Biochemist: What is the target, and where does the antibody sit?

Structural biologist: It is a YmaF family protein from Bacillota, possibly a single domain. The site is mostly strands, with adjoining loops, and mixes aromatic and charged side chains. Every structure and binding effect here is a model's prediction, not a measurement.

Biochemist: These are the starting sequences, with each chain numbered sequentially.

Target: MYTKVKSDPAHNHGSVTHTSCEQGHVHQCLDVTGPAVPTSGGSHSHHSEGWVLYEDGHSHYYKAISGPALPINNNYHVHNWDFYTTMDAGHRHRISGPDMPAYGV

Antibody Fv: VH: EVQLVESGGGLVQPGGSLRLSCAASGFTFSNSFIHWVRQAPGKGLEWVASIYPGYGPTSYADSVKGRFTISADTSKNTAYLQMNSLRAEDTAVYYCAREDFDQLLGDHKNALDYWGQGTLVTVSS VL: DIQMTQSPSSLSASVGDRVTITCRASQSVRRNFLAWYQQKPGKAPKLLIYSASNLQSGVPSRFSGSRSGTDFTLTISSLQPEDFATYYCQQYLSFSVFTFGQGTKVELK

Modelled complex:
């Protein structure tokens, strides 16, 4: 028996992270997700698109969708991400882990 | 090998409801977006809605928001379009189409690479 | 609020002709995210070109796509009998939200 998550106010999540290390470097990734999008399981997820910071003369584009909301405490939650960037300069990077907490379910 | 088969079209009166189905095979259903695109008789293509069945997020064209609901059942590899409060301007052939989206591959076409053959919805009194 | 304007709306051509169809975006298109489709009467659309210039697998090499600014062009280098159809461009707006041009019908002269 599944309990649906209550509707939250409009929100998004910030993220300050870095990519996997490939070919001897990482890229920093500064991101703000799109707004919450309802999922069929009664939770929500977020979309994100953007560019990692330039490093070693190049950058990578990403387009990704988060997992569902993971409650932590005091009505805050995070979402997990796991995706690869575009192939540029002969390689790509993986970005994974939680975003910054946001208030709500 | 990739196949999308629409069903559930038919004649319905204004204000009525209809549910379309899109049965998918030959690809990993949860690693794609499924789209509905419609085409009114003699007219061009109009994007309607999309769903990512893996996590379930949805998007809708403004023309159908609040009236149409897209959903998916991953156990049946099937997407659905529930159409309520139908209007004459909703008369169209409804296609389902695939956008390949595996985020562990990183590069995306941002295009609809496979389409079903469509199902006709006619809304008239 | 991005719109795609295709031109011409129709054209007549002979087998062997070079055919050019243009799709203009009202605003800048992100990363060449524009696709071209072919549709024959009574059939579903078929993807020809994605990302402005990449040929979809199984599509003949006589089809090509290019970009200049906000103008995107589909070219058929030597028109064949099976190429008489309606062609649509499609823009990726964001996260699987798409919009289509109004179409260009290519007819036998």
């Amino acid at each position: 028996m599944y309990t649906k998550v209550k509707s939250d106010p409009a929100h998004n999540h910030g993220s300050v992270t870095h990519t996997s290390c490939e070919q001897g470097h990482v890229h920093q990734c500064l991101d703000v997700t799109g707004p919450a999008v309802p999922t069929s399981g009664g939770s929500h997820s977020h979309h994100s698109e953007g560019w990692v910071l330039y490093e070693d003369g190049h950058s990578h584009y990403y387009k990704a969708i988060s997992g569902p909301a993971l409650p932590i405490n005091n009505n805050y939650h995070v979402h997990n991400w796991d995706f690869y960037t575009t192939m540029d300069a002969g390689h790509r990077h993986r970005i994974s882990g939680p975003d910054m907490p946001a208030y709500g379910v | 090998e990739v196949q999308l088969v629409e069903s559930g079209g038919g004649l319905v009166q204004p204000g009525g409801s209809l549910r379309l189905s899109c049965a998918a095979s030959g690809f990993t259903f949860s690693n794609s977006f499924i789209h509905w695109v419609r085409q009114a008789p003699g007219k061009g293509l109009e994007w309607v809605a999309s769903i990512y069945p893996g996590y379930g997020p949805t998007s809708y064209a403004d023309s159908v928001k609040g009236r149409f609901t897209i959903s998916a059942d991953t156990s049946k590899n099937t997407a659905y379009l529930q159409m309520n409060s139908l209007r004459a301007e909703d008369t169209a052939v409804y296609y389902c189409a695939r956008e390949d989206f595996d985020q562990l591959l990183g590069d995306h076409k941002n295009a609809l690479d496979y389409w079903g053959q469509g199902t006709l919805v006619t809304v008239s009194s | 609020d991005i719109q795609m304007t295709q031109s011409p709306s129709s054209l007549s051509a002979s087998v062997g002709d070079r055919v050019t169809i243009t799709c203009r975006a009202s605003q800048s298109v992100r990363r060449n995210f524009l696709a071209w489709y072919q549709q024959k009467p009574g059939k579903a659309p078929k993807l020809l070109i994605y990302s402005a210039s990449n040929l979809q697998s199984g599509v003949p090499s006589r089809f090509s796509g290019s970009r200049s600014g906000t103008d995107f062009t589909l070219t058929i280098s030597s028109l064949q009998p099976e190429d008489f159809a309606t062609y649509y461009c499609q823009q990726y707006l964001s996260f699987s939200v798409f919009t289509f041009g109004q179409g260009t019908k290519v007819e036998l002269k």

In the first round, what comes of VH Tyr55 to Ser with VH Asp107 to Gly?

Structural biologist: Predicted binding is much weaker, and no reliable pose emerges. Tyr55 in CDR-H2 lies against target Gly67 and Pro68, while Asp107 in CDR-H3 touches target Thr86 and hydrogen-bonds to the Met87 backbone. Losing either could matter.

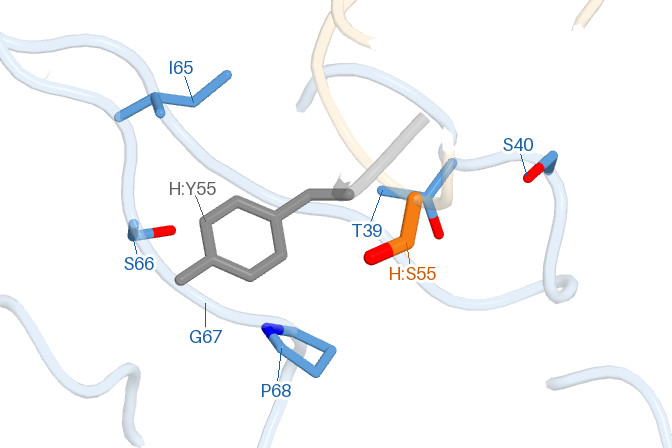
VH Tyr55 to Ser on the earlier pose near target Gly67 and Pro68, with the old side chain gray, the new orange and the target blue. Dashes in these pictures mark polar contacts in a single prediction; only those that persist from model to model count as bonds in the text.

Biochemist: And VH Gly56 to Pro with VH Asp107 to Asn?

Structural biologist: Binding is predicted to be far weaker, again without a dependable pose. Gly56 only grazes target Pro38, but proline may strain CDR-H2. Asparagine keeps Asp107's size while removing its charge.

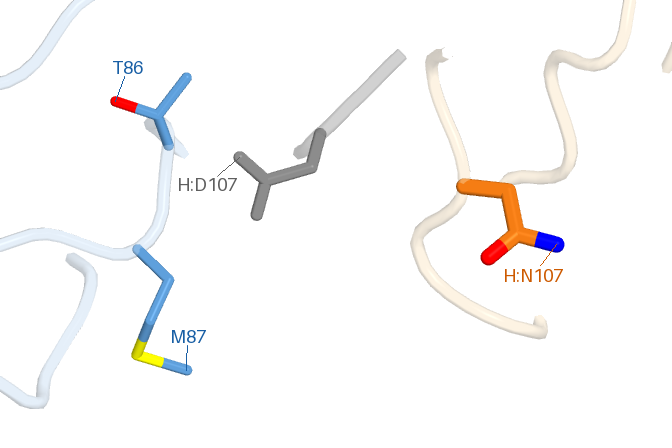
VH Asp107 to Asn on the earlier pose, near target Thr86 and Met87.

Biochemist: What about VH Leu105 to Phe with VH Asp107 to Gly?

Structural biologist: Much weaker predicted binding, and the model cannot place the antibody convincingly. Leu105 hydrogen-bonds to target Arg92 through its backbone. These three rounds all replace Asp107, which makes it a suspect, but none changes it alone.

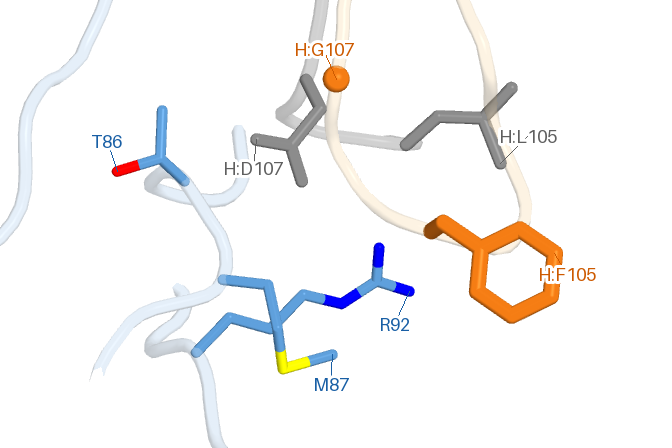
VH Leu105 to Phe and Asp107 to Gly on the earlier pose, near target Thr86, Met87 and Arg92.

Biochemist: How do VH Tyr55 to Asn and VL Ser94 to Arg fare?

Structural biologist: Predicted binding is stronger, so this becomes the current lead. Asn55 gives up the tyrosine's packing and just brushes target Thr39 and Ser45. In CDR-L3, Ser94 hardly reaches target Glu49, whereas the longer arginine lies against it and hydrogen-bonds to its backbone. That plausibly helps, though the edits come together.

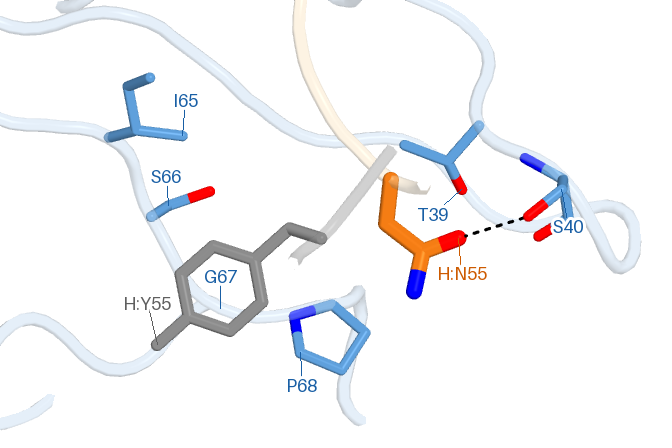
VH Tyr55 to Asn near target Thr39, Gly67 and Pro68.

Biochemist: Next, VH Leu104 to Arg and VH Leu105 to Thr?

Structural biologist: Predicted binding is about the same, and the current lead stays. Leu104's packing on target Tyr84 and Leu105's bond to target Arg92 give way to glancing contacts, so neither seems essential.

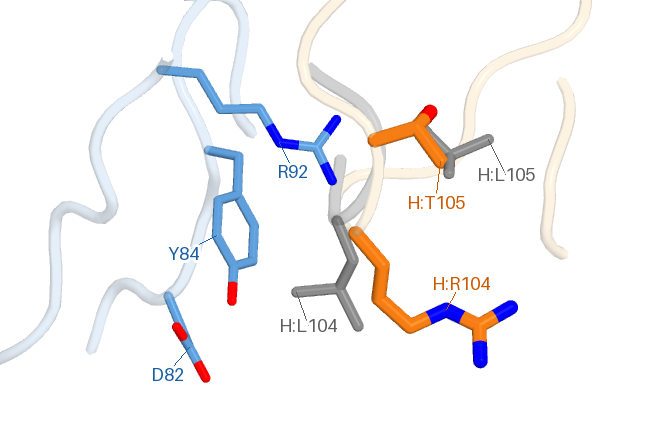
VH Leu104 to Arg and Leu105 to Thr near target Asp82, Tyr84 and Arg92.

Biochemist: What happens with VH Asn55 to Asp and VL Arg31 to Ser?

Structural biologist: Little changes in predicted binding, so neither is kept. Asp55 gains a hydrogen bond to target Ser40. Serine in CDR-L1 loses Arg31's packing on target Trp51, Tyr61 and Thr86, and its salt bridge to Asp88. Gain and loss may cancel.

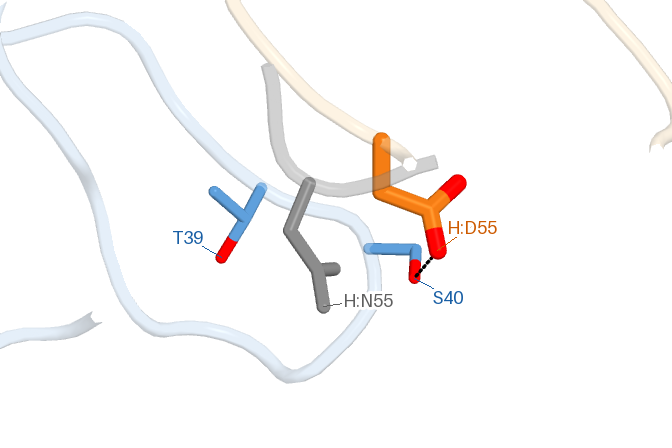
VH Asn55 to Asp near target Thr39 and Ser40.

Biochemist: And VH Gly106 to Arg with VH Asn110 to Thr?

Structural biologist: Predicted binding holds level, leaving the current lead in place. Like the glycine, Arg106 only skims target Arg92. Thr110 drops the asparagine's hydrogen bond to target Lys63, which therefore looks dispensable.

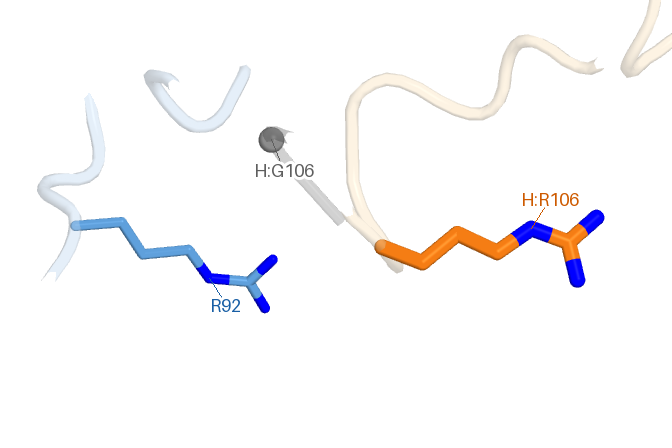
VH Gly106 to Arg near target Arg92, with the old binder laid onto the new pose.

Biochemist: What of VH Asn55 to Arg with VH Glu99 to Pro?

Structural biologist: Predicted binding is far weaker, with no trustworthy pose. Asn55 makes only slight contact, but Glu99 forms a salt bridge with target Lys63. Proline removes that charge and may distort the base of CDR-H3, although Arg55 could share the blame.

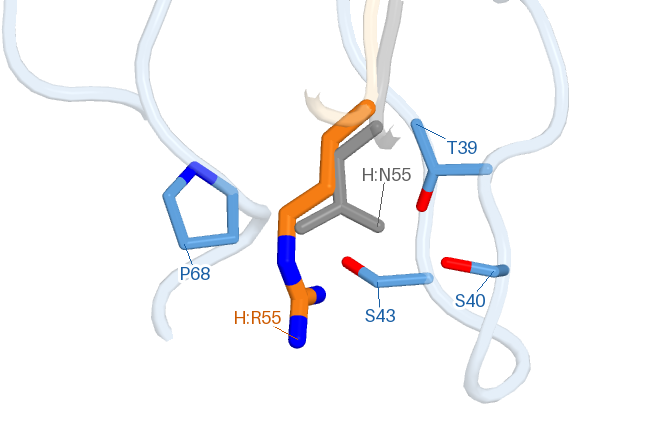
VH Asn55 to Arg on the earlier pose, near target Thr39, Ser40, Ser43 and Pro68.

Biochemist: How about VH Leu104 to Tyr and VH Asn110 to Phe?

Structural biologist: The pair gives stronger predicted binding and joins the current lead. Position 104 shifts from target Tyr84 to Asp82. Phe110 trades the bond to target Lys63 for packing on Tyr61 and Thr86, perhaps burying more surface. VH Asp107 loses its contacts, so this design apparently manages without them.

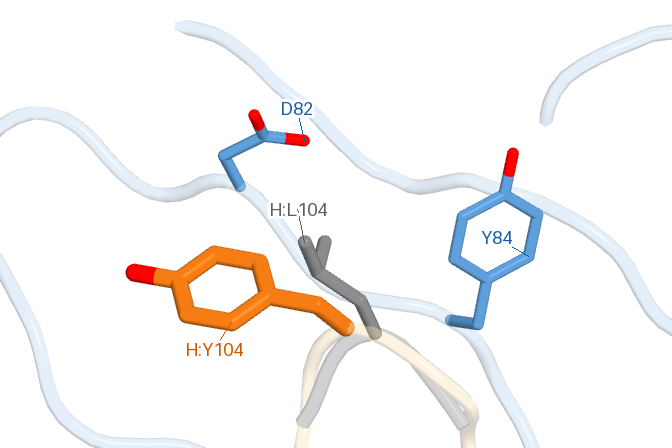
VH Leu104 to Tyr near target Asp82 and Tyr84.

Biochemist: Then VH Phe33 to Arg with VH Tyr104 to Phe?

Structural biologist: Weaker predicted binding, so both are dropped. Phe33 in CDR-H1 rests on target His47 and Lys63, while arginine scarcely touches His47 and may be repelled by the lysine. Phe104 still meets target Asp82, making position 33 the likelier cause.

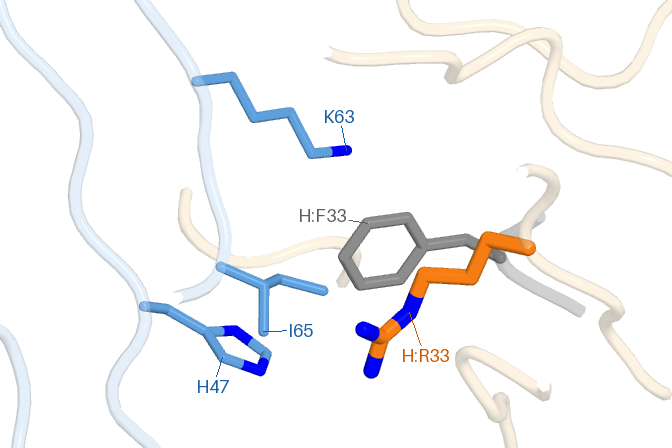
VH Phe33 to Arg near target His47, Lys63 and Ile65.

Biochemist: What does VH Pro57 to Phe do?

Structural biologist: Predicted binding is stronger, and this single edit enters the current lead. Proline touches target Val37, while the larger ring covers both Val37 and His47. VH Tyr52 now also packs on His47, and VH Asn55 hydrogen-bonds to it, suggesting that CDR-H2 settles around this histidine.

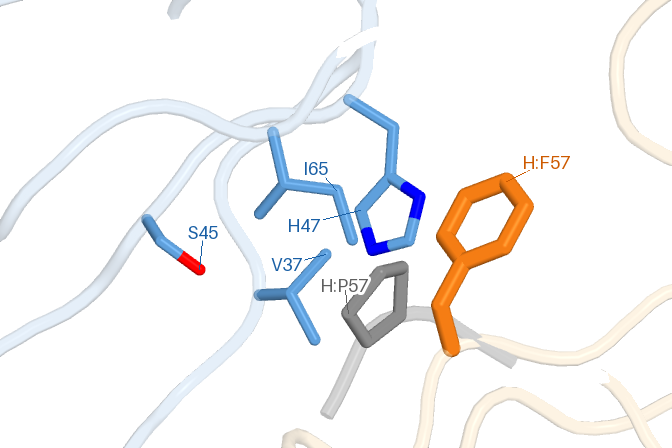
VH Pro57 to Phe near target Val37, Ser45, His47 and Ile65.

Biochemist: And VL Phe33 to Trp with VL Ser96 to Leu?

Structural biologist: They weaken predicted binding and are set aside. VL Phe33 contacts target Trp51 and Tyr61, but tryptophan, possibly too bulky, keeps only Tyr61. Leucine cannot make Ser96's hydrogen bond to target Lys63. VH Phe33 and Tyr52 also slip off target His47.

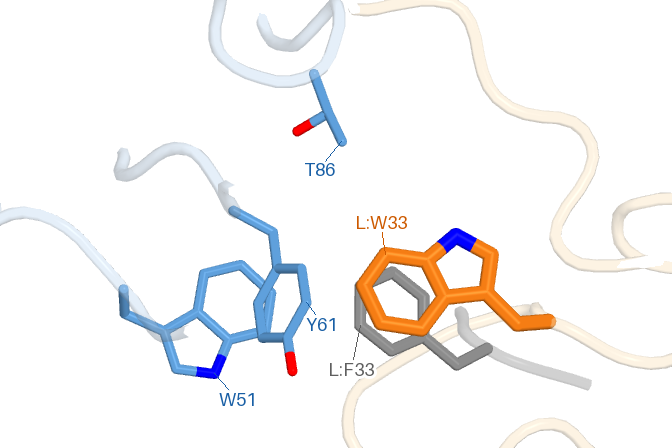
VL Phe33 to Trp near target Trp51, Tyr61 and Thr86.

Biochemist: What follows from VH Asn55 to Met and VH Gly106 to Ser?

Structural biologist: Predicted binding comes out weaker, and the current lead stands. Methionine swaps Asn55's hydrogen bonds to target Ser45 and His47 for packing on Thr39, Ile65 and Pro68. Ser106 gains a bond to target Arg92, so the lost asparagine bonds seem the better explanation.

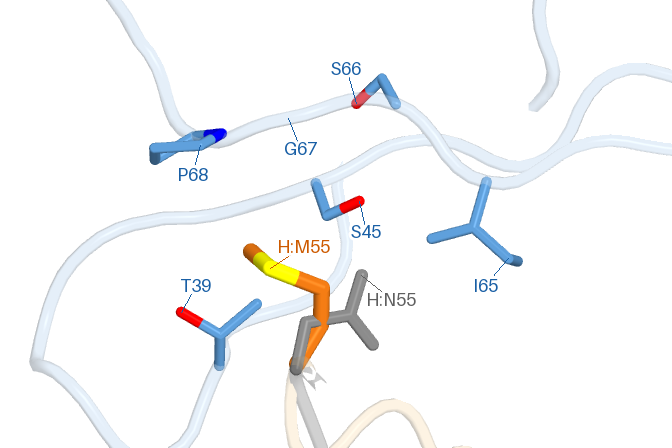
VH Asn55 to Met near target Thr39, Ser45, Ile65 and Pro68, with the old binder laid onto the new pose.

Biochemist: How do VH Phe33 to Tyr and VL Phe33 to Ile perform?

Structural biologist: Stronger binding is predicted, and both go into the current lead. VH Tyr33 keeps the ring on target His47 and Lys63 and adds a hydrogen bond to His47. The smaller VL Ile33 still reaches target Trp51 and Tyr61, and VL Arg94 gains a salt bridge to target Asp31. Either edit could be responsible.

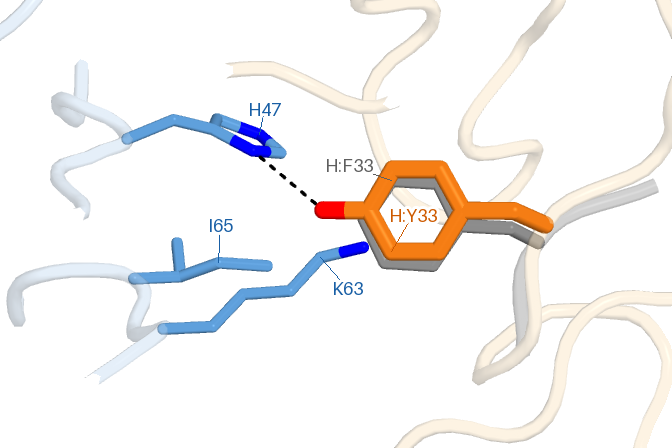
VH Phe33 to Tyr near target His47, Lys63 and Ile65.

Biochemist: And VH Tyr33 to Phe with VH Phe101 to Arg?

Structural biologist: Predicted binding is much weaker, so neither stays. Phe33 loses the bond to target His47. Phe101 in CDR-H3 spans target Lys63, Ala64 and Ile65, whereas arginine retains only Ile65. Earlier leads tolerate VH Phe33, so I suspect the positive charge beside Lys63. VL Arg94 also loses its bridge to target Asp31.

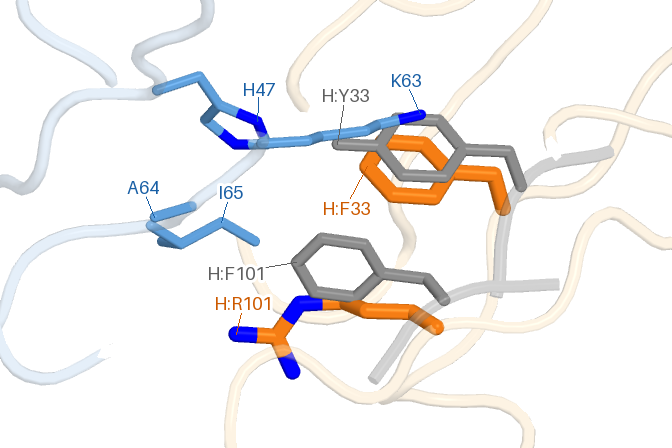
VH Tyr33 to Phe and Phe101 to Arg near target His47, Lys63, Ala64 and Ile65.

Biochemist: Which design is best overall?

Structural biologist: The one carrying VH Tyr33, Asn55, Phe57, Tyr104 and Phe110, with VL Ile33 and Arg94. Its predicted binding is far stronger than the start's, and its interface is confidently modelled.

Final Fv: VH: EVQLVESGGGLVQPGGSLRLSCAASGFTFSNSYIHWVRQAPGKGLEWVASIYPGNGFTSYADSVKGRFTISADTSKNTAYLQMNSLRAEDTAVYYCAREDFDQYLGDHKFALDYWGQGTLVTVSS VL: DIQMTQSPSSLSASVGDRVTITCRASQSVRRNILAWYQQKPGKAPKLLIYSASNLQSGVPSRFSGSRSGTDFTLTISSLQPEDFATYYCQQYLRFSVFTFGQGTKVELK

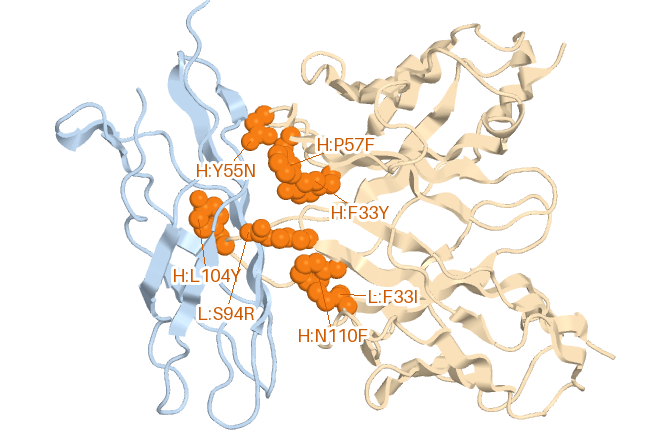
The final complex, with the target pale blue, the binder pale orange and side chains that differ from the start as orange spheres.

Biochemist: So what does this target want from a binder?

Structural biologist: The predictions favor aromatic rings around target His47, from VH Tyr33, Tyr52 and Phe57, with hydrogen bonds from VH Tyr33 and Asn55. For target Lys63, they favor packing from VH Phe101 and Phe110, an acidic partner in VH Glu99 and a small polar one in VL Ser96. VL Arg94 supplies length and charge near target Asp31 and Glu49, and a moderately sized hydrophobic residue at VL 33 suits Trp51 and Tyr61. Untested VH Gln103 and VL Tyr92 and Phe95 also hold the strands, while VH 104 to 106 look more tolerant.

The predictions argue against arginine at VH 33 or 101, proline at VH 56 or 99, methionine at VH 55, extra bulk at VL 33 or 96, and casually replacing VH Asp107. Those warnings all come from paired edits, so Phe57 remains the only change whose predicted benefit is isolated.